Q: The target is a phage tail assembly protein from Vibrio: MSETQKFKTEEKIRLAFPYEHNGEQITELVMRRPKVRDQIKLKGKCGTAHQPKVKQGSKEFYDNFDRDVEMFSMLCDVPVDLFYAMDNGDYTKCSSAYMELSQPCSVTTSET

The starting nanobody, numbered sequentially, is: EVQLVESGGGLVQAGGSLRLSCVASGIDLDSIMMAWYRQPPGNERDWVATIMPFITKYADSVKGRFTVSRDNAKNTLYLQMNSLEPEDTATYYCWDFFLFIWGQGTLVTVSS

A model of the two together, with the target as the first chain:
Amino acid sequence: MSETQKFKTEEKIRLAFPYEHNGEQITELVMRRPKVRDQIKLKGKCGTAHQPKVKQGSKEFYDNFDRDVEMFSMLCDVPVDLFYAMDNGDYTKCSSAYMELSQPCSVTTSET
Amino acid sequence: EVQLVESGGGLVQAGGSLRLSCVASGIDLDSIMMAWYRQPPGNERDWVATIMPFITKYADSVKGRFTVSRDNAKNTLYLQMNSLEPEDTATYYCWDFFLFIWGQGTLVTVSS
């Protein structure tokens, strides 16, 4: 359990403005640490900044903000609509949580 | 080939200024979350600053002296460093939170 517990594996995000989804109030998000499979899924759905994919049922391309929202949606296991409706202050909490969870490992061997 | 390339480092007198650039090549910058880190000689990499959609965060040691900016059209992240101190001597790296890659770094040496 040693060195790997120095890096958080999830972050709780309390929403100042709760989101109502299907009659349920969402007041808190739990964001997990991203993995390689999340990056692969993101690229598969959204493309890249230079080769973006078209959003399903639309003529609009995913932009960089849309791609970040898709990542947050995957990591928190909530619909993207929550993030598009989110207060900018609550979104900043999500961005900060992602920063904390995505810190590069500074130690060359975590198996110690 | 995918890489981040830092440049703009060099030798500077204490109190001086430098502007570092980080250019992405062979890739898109897929997110709007990027950071600068630095590795002082013989030490671990330390966080310097992170640019996010609605806020930029700075380590306390550089706050007020360093400014991060980004030109997405040029795939370039900048670090403006003012009032440099000998303790700012380090190899500076840019980091993309969604690509999980480092550049080769650019050395900044601040002489007293």
């Amino acid at each position: 359990m040693s060195e790997t517990q120095k890096f958080k594996t999830e972050e709780k995000i309390r929403l100042a403005f709760p989101y109502e989804h299907n009659g349920e109030q969402i007041t808190e998000l739990v964001m997990r640490r991203p993995k390689v499979r999340d990056q692969i899924k993101l690229k598969g759905k959204c493309g890249t900044a230079h080769q973006p994919k078209v959003k399903q049922g639309s003529k609009e391309f995913y932009d960089n903000f849309d791609r970040d929202v898709e990542m947050f949606s995957m990591l928190c296991d909530v619909p993207v609509d929550l993030f598009y409706a989110m207060d900018n202050g609550d979104y900043t909490k999500c961005s900060s949580a992602y920063m904390e969870l995505s810190q590069p490992c500074s130690v060359t061997t975590s198996e110690t | 080939e995918v890489q981040l390339v830092e440049s703009g480092g060099g030798l500077v007198q204490a109190g001086g200024s430098l502007r570092l650039s980080c250019v992405a090549s062979g890739i898109d910058l897929d997110s709007i979350m990027m950071a600068w880190y630095r590795q002082p000689p013989g030490n671990e990499r330390d966080w310097v600053a992170t640019i996010m959609p609605f806020i930029t965060k700075y380590a306390d040691s550089v706050k007020g002296r360093f400014t991060v900016s980004r030109d997405n059209a040029k795939n370039t992240l900048y670090l403006q460093m003012n009032s440099l101190e000998p303790e700012d001597t380090a190899t500076y790296y840019c980091w993309d939170f969604f690509l999980f890659i480092w550049g080769q770094g650019t050395l900044v040496t601040v002489s007293s």

A: Every structure and binding outcome here comes from prediction, not measurement.

Q: The first round makes L29F, D30S and I32T in the binder's CDR1. Claim: this variant binds better than the starting design. Agree or disagree?

A: Agree, it is predicted to bind better. I32 rests against the target's helical F65 and D68. Threonine keeps that packing, reaches target N64 and hydrogen-bonds to D68 through side chain and backbone, so a hydroxyl plausibly suits this acidic spot. F29 adds a backbone hydrogen bond to target N64, while position 30 stays peripheral. Their contributions cannot be separated, and all three enter the template, the best design so far.

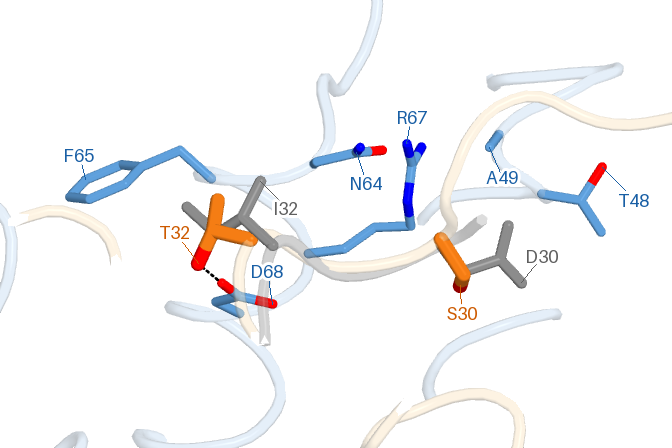
I32T and D30S near target N64, F65 and D68, with old side chains gray, new ones orange and target residues blue. Dashes in these pictures mark polar contacts in a single prediction; the discussion ignores those that don't recur across predictions.

Q: Do S30R and T32V sacrifice binding strength?

A: No, predicted strength is preserved. R30 packs against target Y62 and hydrogen-bonds to its backbone. V32, lacking a hydroxyl, leaves target D68 for D63, and binder F98 loses its backbone bond to target Q39. Gains and losses may cancel, and the template stays.

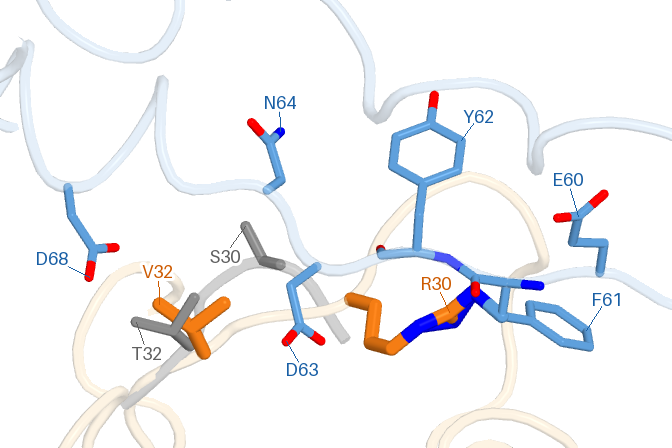
S30R and T32V near target Y62, D63 and D68, with the old binder overlaid on the new pose.

Q: Is the D28S variant a stronger or weaker binder than the template?

A: Stronger, by prediction, and it is kept. This CDR1 position only grazes the target, at A49 before and Q51 and P52 afterward. Elsewhere, binder F98 gains packing against target F72. Removing a charge may let the loop settle differently, but the local contacts explain little.

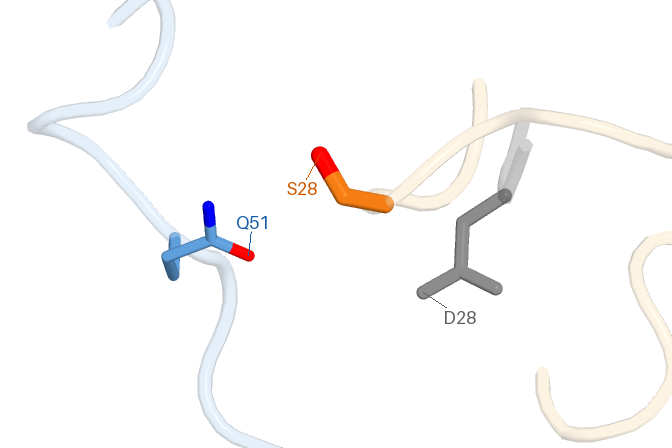
D28S beside target Q51, with the old binder overlaid on the new pose.

Q: Should S31D with W95N and F98Y be considered a gain-of-binding variant?

A: No, it is predicted to lose a great deal of binding. In CDR3, N95 gives up tryptophan's packing against target P104, a typically favorable pairing of rings. The new tyrosine hydrogen-bonds to target D68, but binder T32 loses its hold there, and D31 brings a like charge nearby. Any of these could hurt, and none is kept.

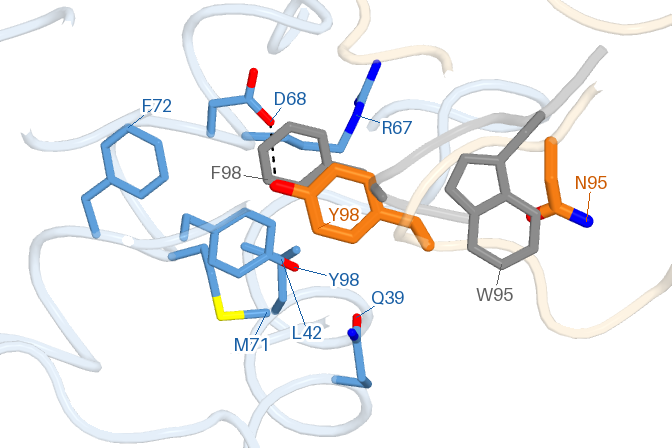
F98Y and W95N, with target L42, D68, M71 and F72.

Q: Compared with the template, does the T32V, F54R and F98Y version have improved binding?

A: No, predicted binding declines sharply, and the binder cannot be placed reliably. In the template, T32 hydrogen-bonds to target D68, F54 in CDR2 lies against target N88 and Y91, and F98 meets target M71 and F72. The mutations alter the chemistry at all these sites, but the cause is unresolved. The template stands.

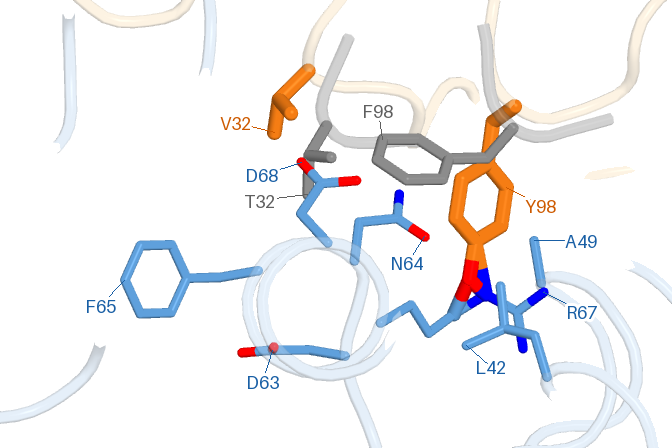
F98Y and T32V, with target L42, N64, F65 and D68.

Q: Do M33I, M34L and I55E leave the target bound more firmly?

A: Yes, more firmly in the prediction, and all are carried forward. I33 keeps methionine's contacts with target S95 and Y98 and trades M99 for F72, suggesting that a branched hydrophobe fits here. Position 34 makes no lasting contact either way, and E55 in CDR2 lies against target T92 as isoleucine does. CDR1 also engages more widely: I27 meets target H50, the S30 backbone bonds to target R67, and S31 bonds to target D68.

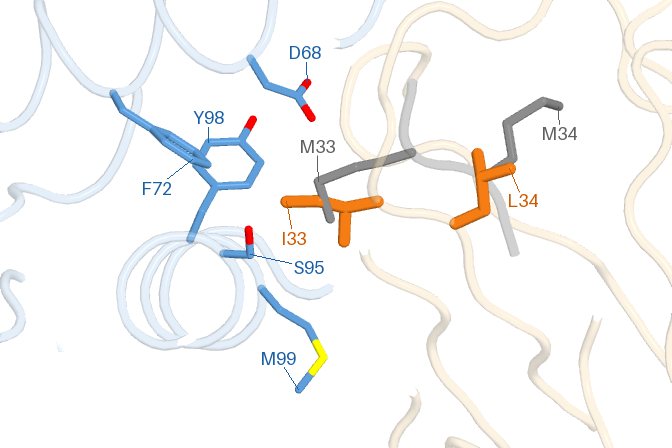
M33I and M34L, with target F72, S95, Y98 and M99.

Q: Claim: G26Q, S31L and F98Y make a better binder than the template. Agree or disagree?

A: Disagree; it is predicted to bind far worse. L31 replaces serine's hydrogen bonds to target N64 and D68 with packing alone. The tyrosine sits toward target Q39, leaving M71 and the target's Y98, while position 26 still just brushes target H50. Either the lost bonds or the lost packing could be responsible. All are dropped.

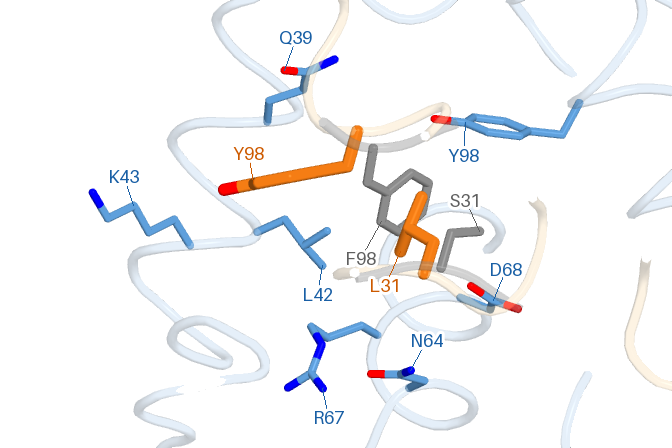
F98Y and S31L, with target Q39, L42, R67 and D68.

Q: Do S28W, S30Y and F54S sacrifice binding strength?

A: Yes, much of the predicted strength goes, so the template holds. W28 reaches target Q51, and Y30 lies against target T48 and R67, swapping a backbone bond to R67 for a bond to G47. S54 hydrogen-bonds to target T92 but abandons F65, N88 and Y91. The added CDR1 bulk apparently does not replace that aromatic packing, and may itself hurt.

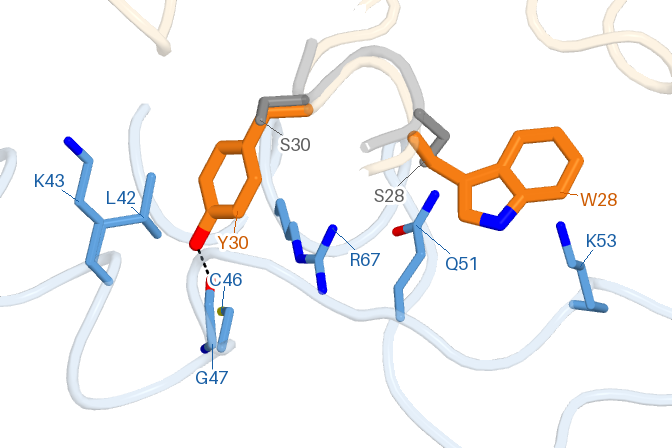
S30Y and S28W, with target G47, Q51 and R67.

Q: Is the F29S, S31R and A59G variant stronger or weaker?

A: Neither, it is predicted to be about on par, and is not adopted. R31 exchanges hydrogen bonds to target N64 and D68 for a salt bridge with D63 and packing against F65. Positions 29 and 59 have little or no target contact. Binder I27 and S30 lose contacts while F98 gains some, which may even things out.

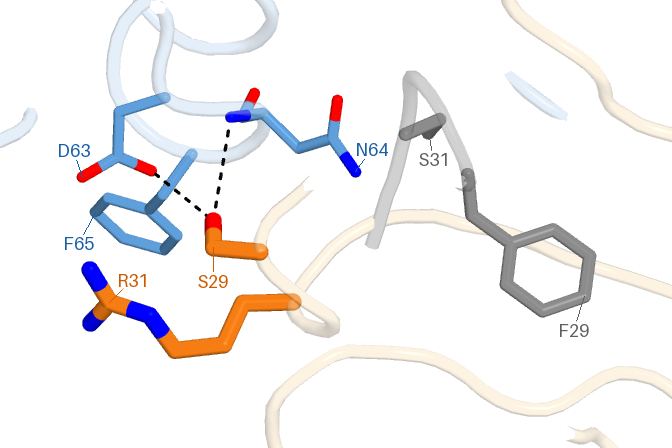
S31R and F29S near target D63, N64 and F65, with the old binder overlaid on the new pose.

Q: Does S31L alone count as a gain-of-binding mutation?

A: No, the computed loss is large, and serine stays. Leucine rests against target F65, losing the hydrogen bonds to N64 and D68, while binder I27 and S30 let go of target H50 and R67. This resembles the previous round's rearrangement without the salt bridge, suggesting that hydrophobic contact is a poor substitute for serine's polar bonds.

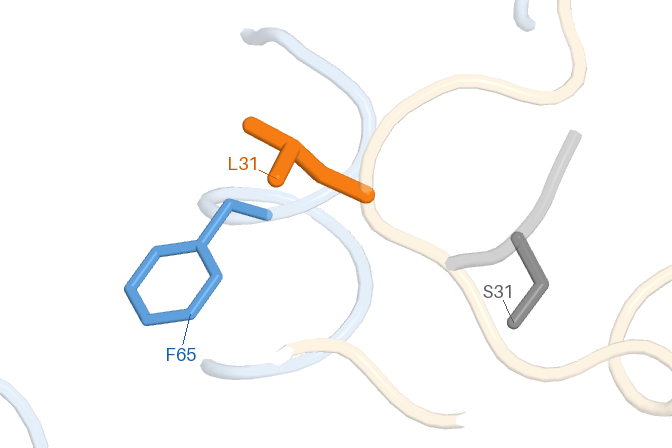
S31L beside target F65, with the old binder overlaid on the new pose.

Q: Does binding improve with S30G, T32P and L34K?

A: No, modelled binding falls steeply and the pose shifts. P32 keeps threonine's packing but has neither a hydroxyl nor a backbone NH to offer target D68. G30 loses the backbone bond to target R67. K34 makes no stable target contact, though a charge at this normally inward-facing position could disturb the fold. None is retained.

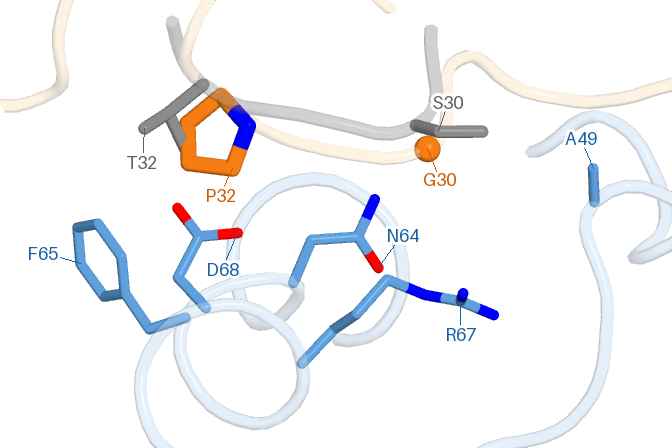
T32P and S30G, with target N64, F65, R67 and D68.

Q: Is the target held more firmly with I33Y, K57S and W95I?

A: No, far less firmly by prediction, with no trustworthy pose to inspect. The template uses I33 against target F72, S95 and Y98, K57 to hydrogen-bond with target S96, and W95 against target P104. Tyrosine might crowd its site and the shorter side chains might fall short of theirs, but that is conjecture. The template is unchanged.

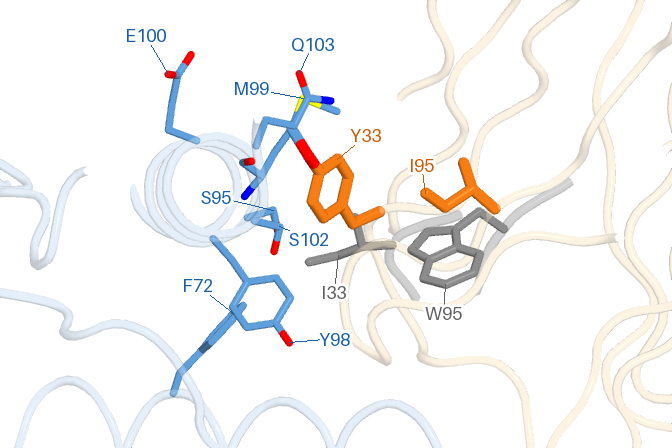
I33Y and W95I, with target F72, S95, Y98 and Q103.

Q: Claim: the F54Y and F98I variant beats the template. Agree or disagree?

A: Agree, its predicted binding is better, and it becomes the template. Y54 keeps an aromatic ring against target N88 and Y91, though it leaves F65. I98 touches less of the target than phenylalanine, retaining L42 and M71, but its backbone hydrogen-bonds to target Q39. Nearby, binder F100 settles against target S102. This round alone cannot divide the credit.

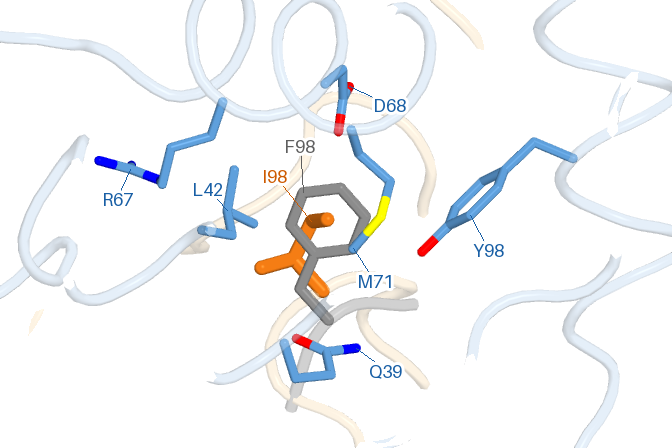
F98I, with target Q39, L42 and M71.

Q: Does the reversal I98F, with Y54 left in place, sacrifice strength?

A: Yes, predicted strength drops, so I98 stays and earns credit of its own. Phenylalanine regains target R67, D68 and Y98 but loses the backbone bond to Q39, and binder F100 moves from target S102 to Q39. The compact side chain may seat CDR3 better despite touching less.

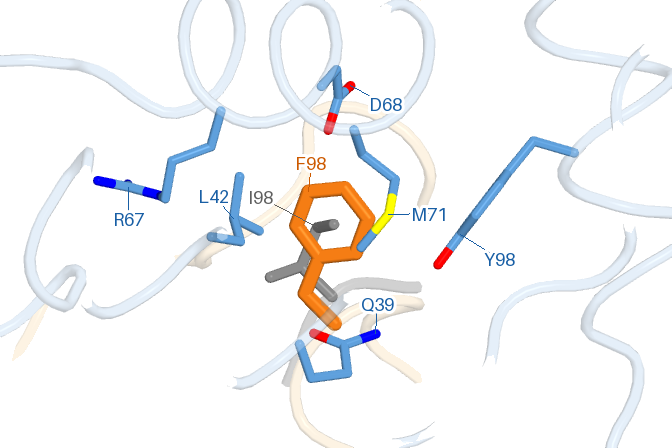
I98F, with target Q39, R67, D68 and Y98.

Q: Do I27F, I33K and T50S give a stronger or weaker binder?

A: Much weaker, as predicted, and its placement is too uncertain to assign contacts. In the template, I27 lies against target A49 and H50, I33 against target F72 and S95, and T50 against target M99. Burying lysine's charge near F72 could be costly, but the round does not isolate it. All are discarded.

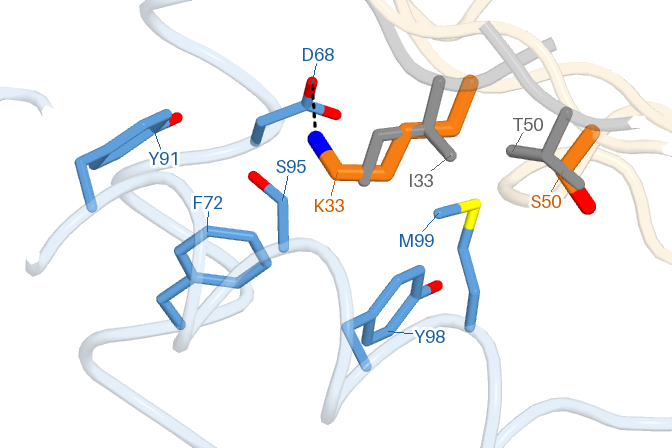
I33K and T50S, with target F72, S95 and M99.

Q: Is S30Q with Y54G and W95S a gain-of-binding variant?

A: No, it is expected to lose binding heavily, and is set aside. Q30 adds a side-chain hydrogen bond and packing with target R67. However, removing the rings at 54 and 95 gives up their contacts with target N88, Y91 and P104, and binder I98 loses its bond to target Q39. Those losses probably outweigh the gains.

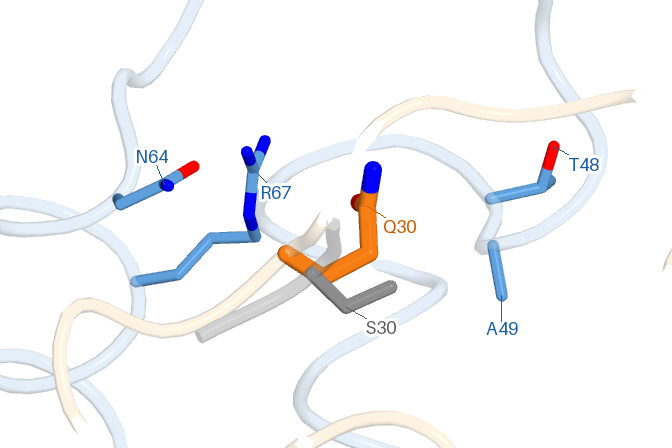
S30Q, with target T48, A49, N64 and R67.

Q: Does S31R by itself improve on the template?

A: No, predicted binding declines greatly, and S31 remains. Arginine again forms a salt bridge with target D63 at the expense of the D68 hydrogen bond, and binder I27 and S30 again lose target H50 and R67. The same mutation is tolerated alongside F29S and A59G on the earlier template, so its cost seems to depend on context; the contacts do not settle why.

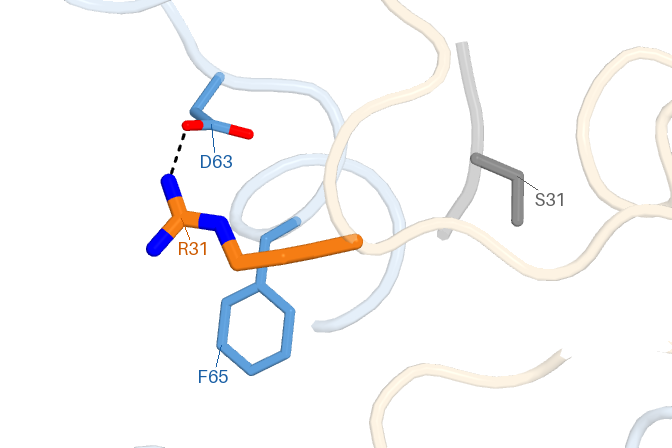
S31R near target D63 and F65, with the old binder overlaid on the new pose.

Q: Do S31H, M52H and Y54L leave the target bound more firmly?

A: No, the prediction is much weaker binding, without a dependable pose. The mutations replace the serine bonded to target D68, the flexible methionine against target S95 and the ring against target N88 and Y91. Poorer shape matching is plausible, but no single mutation can be blamed. The template stays.

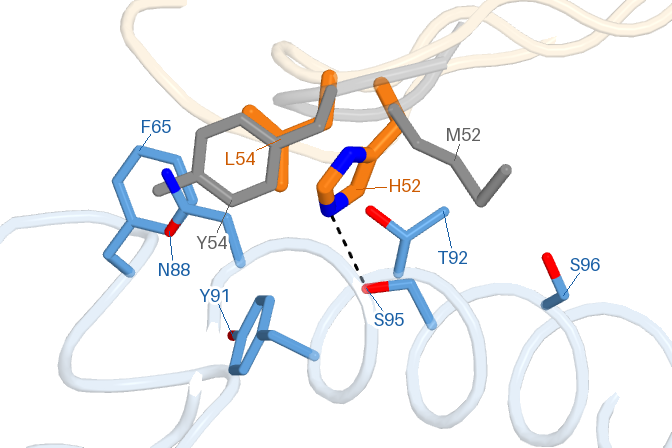
Y54L and M52H, with target N88, Y91 and S95.

Q: Claim: S30I and F100Y make a better binder. Agree or disagree?

A: Disagree; it is predicted to bind worse, and neither is kept. Y100 lies against target S102 just as phenylalanine does. The backbone at position 30 switches from target R67 to N64, binder S31 loses target D68, and binder I98 loses target L42. A rearranged CDR1 may be the cause, although the added hydroxyl cannot be excluded.

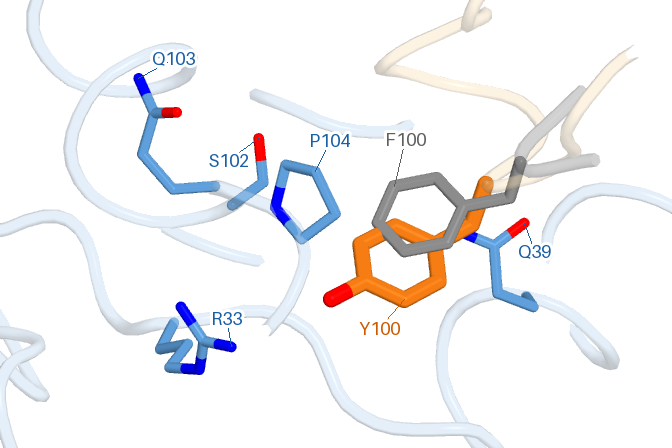
F100Y, with target Q39, S102 and P104.

Q: Which design is best overall?

A: The one carrying D28S, L29F, D30S, I32T, M33I, M34L, F54Y, I55E and F98I. It is predicted to bind far better than the start, with a confidently modelled interface.

Its sequence is: EVQLVESGGGLVQAGGSLRLSCVASGISFSSTILAWYRQPPGNERDWVATIMPYETKYADSVKGRFTVSRDNAKNTLYLQMNSLEPEDTATYYCWDFILFIWGQGTLVTVSS

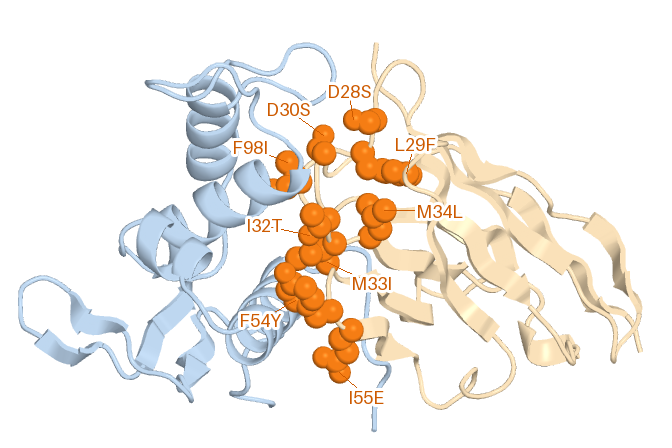
The whole final complex, with the target pale blue, the binder pale orange and side chains that differ from the start as orange spheres.

Q: What does this target want from a binder?

A: The predictions favor small hydroxyl side chains at binder positions 31 and 32, hydrogen-bonding to target D68, with the S30 backbone holding target R67 and I27 against target H50. They prefer serine to aspartate at 28, and isoleucine to phenylalanine at 98, where it meets target L42 and M71 while its backbone bonds to Q39.

The favored designs also have a hydrophobe at 33 near target F72, an aromatic ring at 54 against target N88 and Y91, and W95 against target P104, though that evidence comes from combined mutations. Binder F97, W47, Y37 and W102 pack along the target from Y98 to P104 but are never varied.

The predictions argue against bulk at 31 and, less directly, against proline at 32, lysine at 33 or 34, tyrosine at 98, and removing the rings at 54 and 95. A new contact is no sure gain when it displaces these interactions.